# Designing a nanobody against a Capnocytophaga protein

The target was an immunity protein 45 domain-containing protein from Capnocytophaga.

Target sequence: MNKLKINVVTLKEDEYLIRDSIRFENCSYLQLLIDYEDIATYPDFEDMLIVPSELCKSSLQTGEYLLFTCACGVADDGGWSKIKVTHSEAIVQWDFLRGKPYCFKFSKENYLKEIQIINKKSYTFIPKEIIFPEI

Starting nanobody, numbered sequentially along the chain: QVQLQESGGGLVQAGGSLRLSCAASGTLSGVQYMGWYRQAPGKEREFVAAITRTGSTVYADSVKGRFTISRDNAKNTVYLQMNSLKPEDTAVYYCAVSLDSVIGPDYVSYWGQGTQVTVSS

Nothing was measured in a lab, so every structure and outcome here is a computed prediction.

## Around the target's Ile18 and Arg19

The first step was S101L in CDR3. Binding-wise, the variant was predicted to be impaired. The binder's Ser101 had hydrogen-bonded to the target's Arg19, which leucine's side chain cannot do. The variant could not be placed reliably on the target, so the cause stayed uncertain, and the starting design remained the baseline.

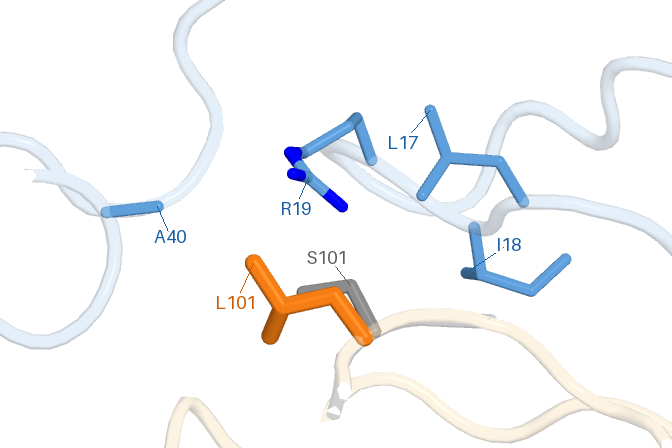
S101L near the target's Leu17, Ile18, Arg19 and Ala40, with the old side chain gray, the new one orange and target residues blue. Dashes in these pictures mark polar contacts in a single prediction; the description keeps to bonds found in a majority of the models.

With T52A in CDR2, the binder was expected to track the baseline closely. Alanine gave up threonine's contact with the target's Ile18, while the binder's Arg53 gained a hydrogen bond to the backbone of target Thr41. The two may have offset each other, and Thr52 stayed.

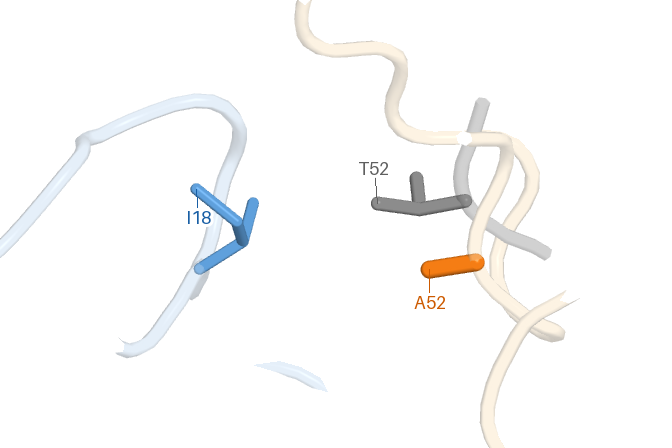
T52A beside the target's Ile18.

Versus the baseline, Y33H in CDR1 was predicted to bind better. Neither ring held a lasting contact with the target, though the binder's Val58 newly leaned against target Arg23. The smaller histidine may have let neighboring loops settle differently, but the contacts did not establish that. His33 joined the baseline.

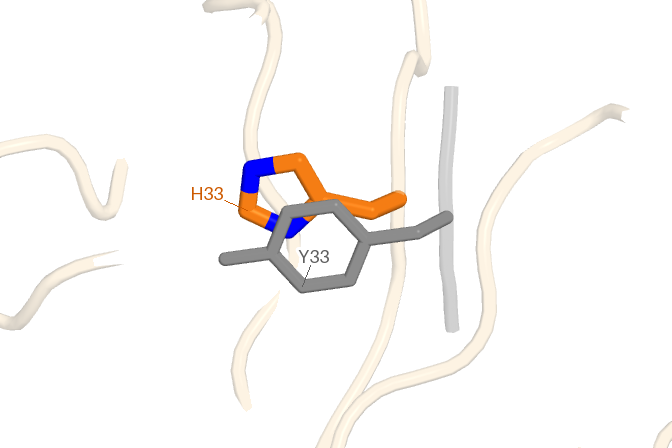
Y33H, with no target residue close enough to draw.

The S101W variant had impaired predicted binding. Tryptophan traded the hydrogen bond to the target's Arg19 for packing against Arg19 and the helix residues Ala40 and Thr41. The big, rigid ring may have been an awkward fit, and it was dropped.

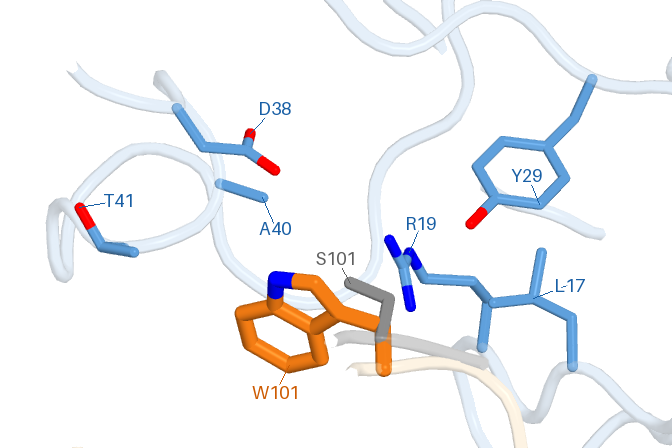
S101W among the target's Arg19, Asp38, Ala40 and Thr41.

With S101L, this time alongside His33, the binder was expected to outbind the baseline. Leucine gave up the hydrogen bond and lightly brushed the target's Tyr16, Leu17, Arg19, Tyr29, Asp38 and Ala40. The binder's Asp106 also gained a salt bridge to target Lys12.

A medium-sized nonpolar side chain plausibly suited this partly greasy hollow. Yet the same swap had lost with Tyr33 present, so its value appeared to depend on position 33, for reasons the contacts did not reveal. Leu101 was carried forward.

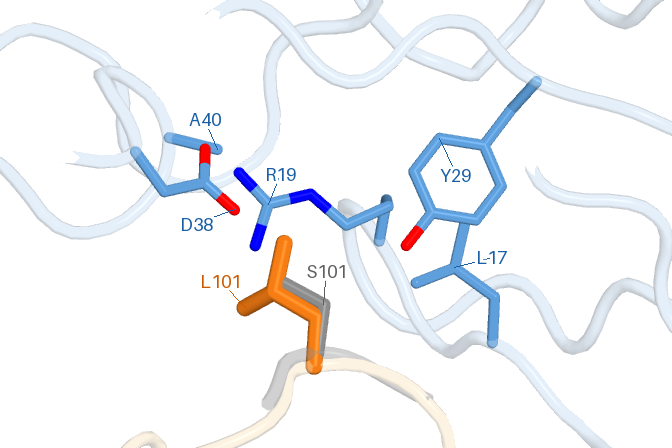
S101L among the target's Leu17, Arg19, Tyr29, Asp38 and Ala40.

## From the target's Lys12 to Arg23

Versus the baseline, V58L in CDR2 bound equally well in the prediction. Valine had touched the target's Ile18 and Arg23, whereas leucine touched Tyr16 and Arg23. The binder's framework Phe47 lost its own contact with Tyr16, so packing seemed merely to have been redistributed. Val58 stayed.

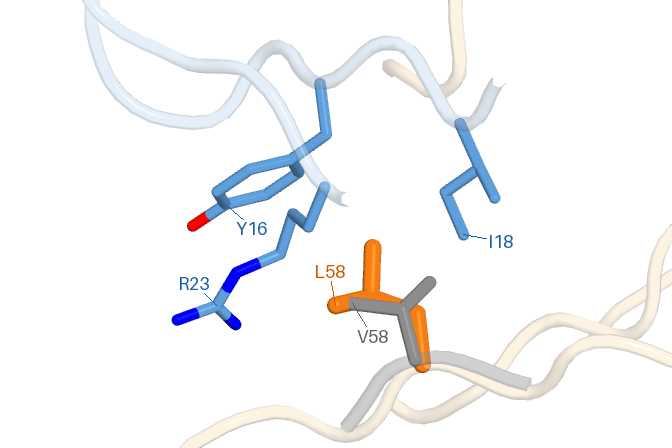
V58L near the target's Tyr16, Ile18 and Arg23.

Predicted binding was severely impaired by I103L in CDR3. Both isomers made a backbone-to-backbone hydrogen bond with the target's Tyr16 and nestled against Tyr16 and Ile18. Elsewhere, the binder's Val58 left target Arg23, its Tyr59 backbone hydrogen-bonded to that arginine, and its Arg53 gained packing with target Glu46.

Those shifts did not explain so large a loss. Isoleucine branches next to the backbone and may have helped hold the loop in shape. It was retained.

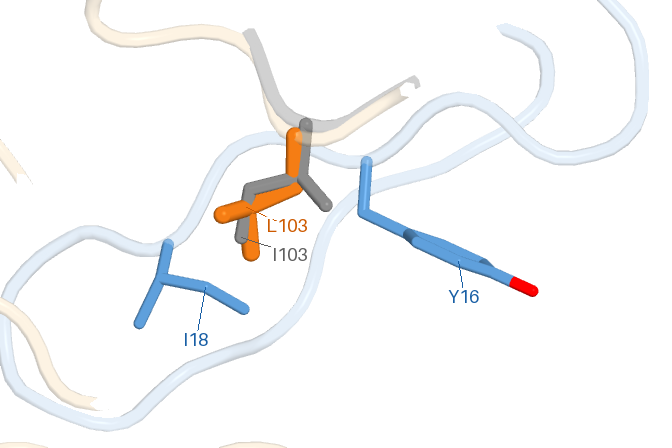
I103L against the target's Tyr16 and Ile18.

With D106A in CDR3, the binder was expected to keep pace with the baseline. Aspartate had formed a salt bridge with the target's Lys12 but also sat near the like-charged Glu15, which alanine only grazed. Removing an attraction and a repulsion together may have evened out. Asp106 stayed.

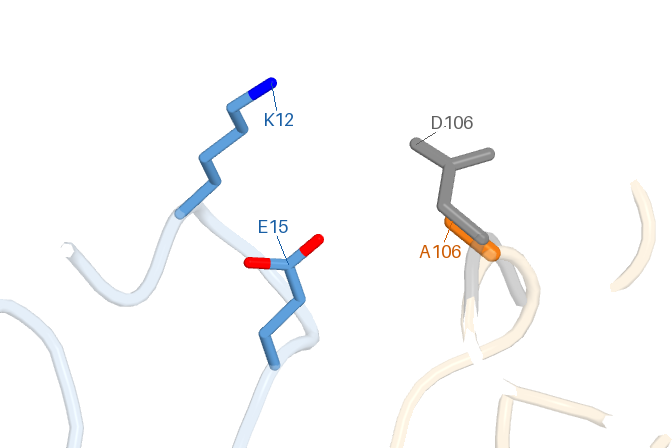
D106A near the target's Lys12 and Glu15.

Compared with the baseline, S56T in CDR2 was predicted to bind equally well. Threonine kept serine's hydrogen bond to the target's Ser21 and added contact with target Ile18, but the binder's Ile103 lost its hold on Ile18. The swap was not adopted.

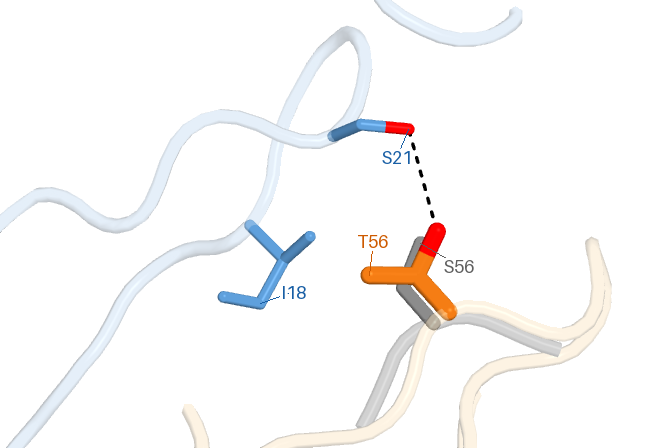
S56T beside the target's Ile18 and Ser21.

## Positions 101 and 103 in CDR3, and 57 in CDR2

Binding-wise, the L101T variant was computed to be impaired. Threonine restored a hydrogen bond to the target's Arg19, and the binder's Tyr59 backbone gained one to target Arg23. In this background, leucine's broad, light contact apparently counted for more, so Leu101 stayed.

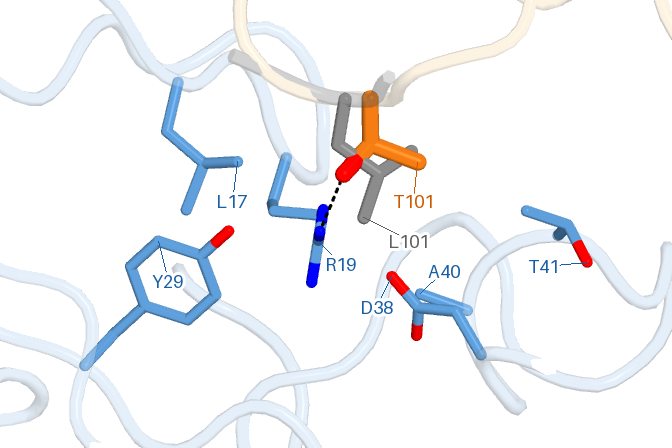
L101T near the target's Leu17, Arg19, Tyr29, Asp38 and Ala40.

Carrying T57I, the binder was expected to match the baseline. Threonine had only skimmed the target's Ile18, and isoleucine found no lasting partner. The extra hydrophobic surface seemed to go unused, and the swap was dropped.

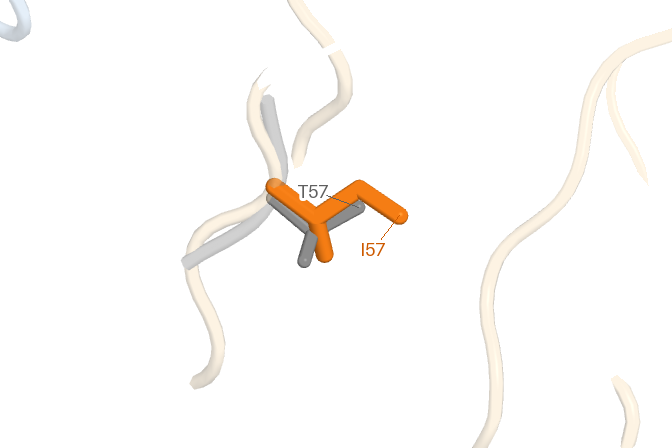
T57I, with no target residue within drawing range.

Versus the baseline, L101D was predicted to bind far worse. Aspartate formed a salt bridge with the target's Arg19 but came close to the negatively charged target Asp38. That repulsion, plus the cost of stripping water from a charge, probably outweighed the benefit. New bonds from the binder's Tyr59 backbone and Asp61 to target Arg23 did not rescue it, and leucine remained.

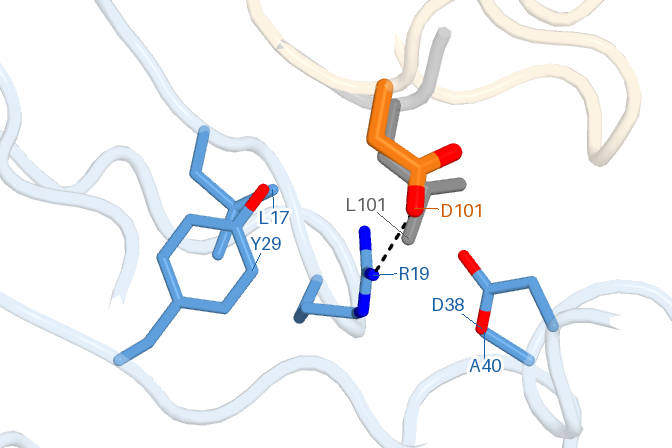
L101D near the target's Arg19 and Asp38.

For the I103F variant, modelled binding was badly impaired. Phenylalanine preserved the backbone hydrogen bond to the target's Tyr16 and the packing with Tyr16 and Ile18. However, the binder's Thr52 lost target Ile18 and its Val58 lost target Arg23, although its Asp61 gained a salt bridge there. Taken with I103L, this suggested a need for isoleucine's particular shape. Ile103 stayed.

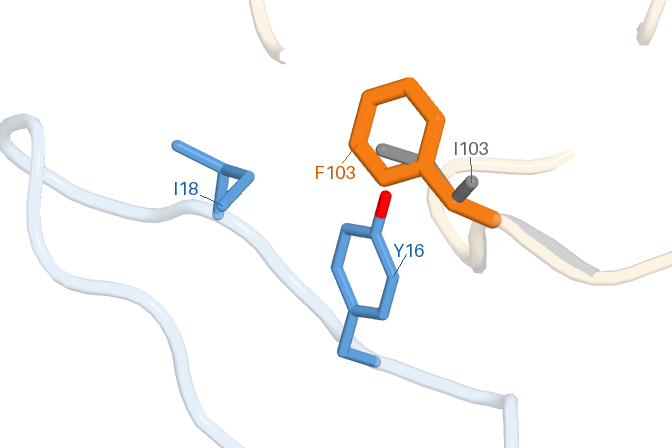
I103F against the target's Tyr16 and Ile18.

With T57V, the binder was expected to stay level with the baseline. Valine is nearly threonine's shape and skimmed the target's Ile18 just as lightly, suggesting that the hydroxyl contributed little. Thr57 was kept.

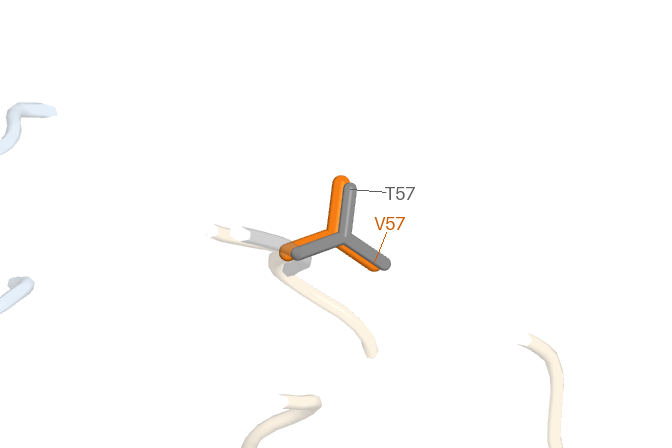
T57V, with no target residue near enough to show.

## Along the target's Asp14 to Ser21

Against the baseline, G104R in CDR3 was predicted to bind much worse. Glycine had lain lightly against the target's Asp14 and Glu15, which might seem inviting partners for arginine. But no dependable binding arrangement emerged, so any explanation is tentative: the loop may have needed glycine's small size or backbone freedom. Gly104 stayed.

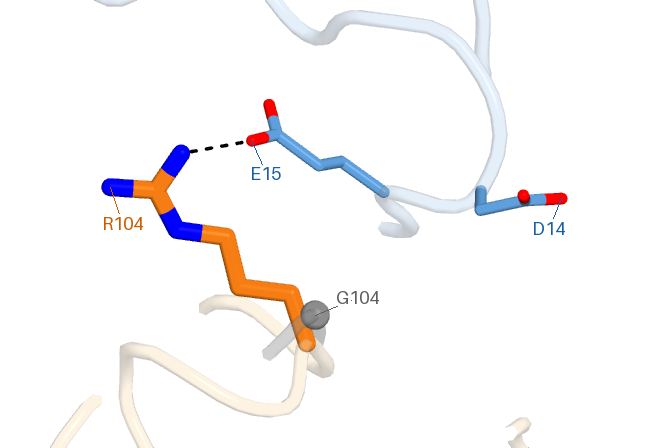
G104R near the target's Asp14 and Glu15.

Binding-wise, the S56A variant was predicted to be unchanged. Alanine lost the hydrogen bond to the target's Ser21 and only brushed target Ile18, while the binder's Ile103 slipped off Ile18. The hydrogen bond thus looked dispensable, but with nothing gained, Ser56 remained.

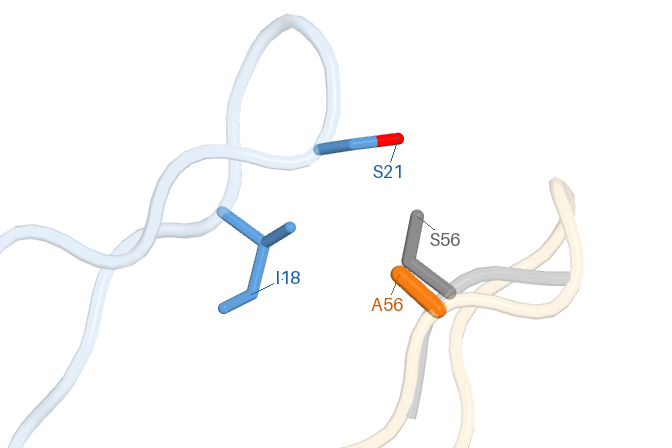
S56A beside the target's Ile18 and Ser21.

With T52V, the binder was expected to outbind the baseline. Both side chains rested against the target's Ile18, but valine carries a methyl in place of threonine's hydroxyl. It probably made a better nonpolar match at nearly the same size, an advantage the smaller alanine had not shown earlier. Val52 was adopted.

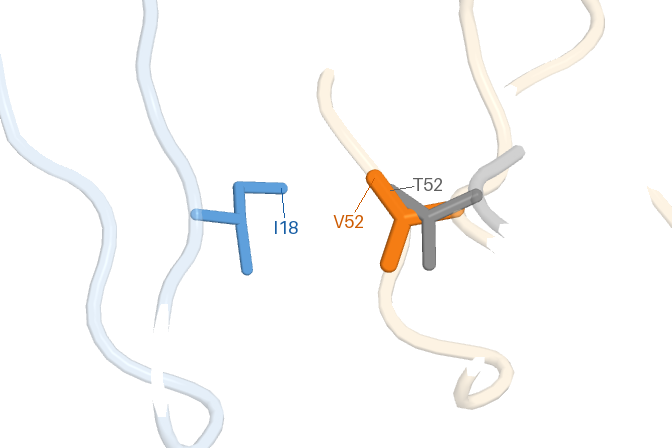
T52V against the target's Ile18.

## The whole interface

The best design combined Y33H, T52V and S101L. It was predicted to bind far better than the starting nanobody, with moderate confidence in the modelled interface.

Final sequence: QVQLQESGGGLVQAGGSLRLSCAASGTLSGVQHMGWYRQAPGKEREFVAAIVRTGSTVYADSVKGRFTISRDNAKNTVYLQMNSLKPEDTAVYYCAVSLDLVIGPDYVSYWGQGTQVTVSS

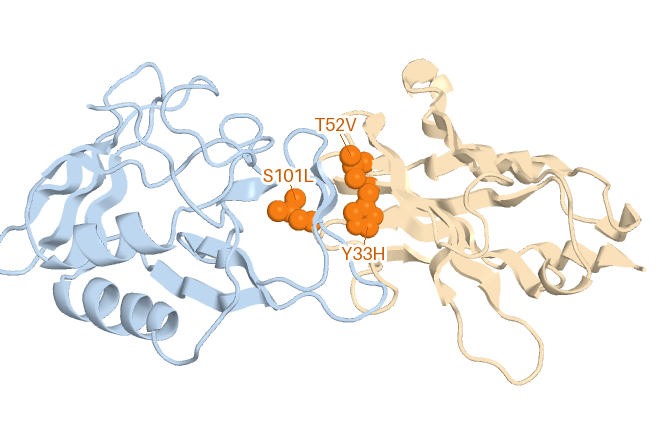
The final complex, with the target pale blue, the binder pale orange and the side chains that differ from the start as orange spheres.

## What this target wants

The predictions favor nonpolar packing around the target's Tyr16 and Ile18, supplied by the binder's Phe47, Val52, Val58 and Ile103. Position 52 did best with valine. Position 103, which also pairs its backbone with target Tyr16, strongly preferred isoleucine to leucine or phenylalanine.

Beside the target's Arg19 and Ala40, the predictions favor leucine at binder position 101, but only with histidine rather than tyrosine at 33. Small polar residues, bulky tryptophan and especially aspartate are best avoided at 101 in that background. Glycine is the safer choice at 104, where arginine fared very poorly.

The binder's Val102 met target Leu11, Glu15 and Tyr29, its Tyr107 met Glu15, and its Arg53 formed a salt bridge with Glu46, though none of these positions was varied. Binder positions 56, 57, 58 and 106 tolerated the swaps tried without benefiting. Overall, the predictions favor well-fitted nonpolar side chains over extra bulk or added charges, even charges with an opposite partner nearby.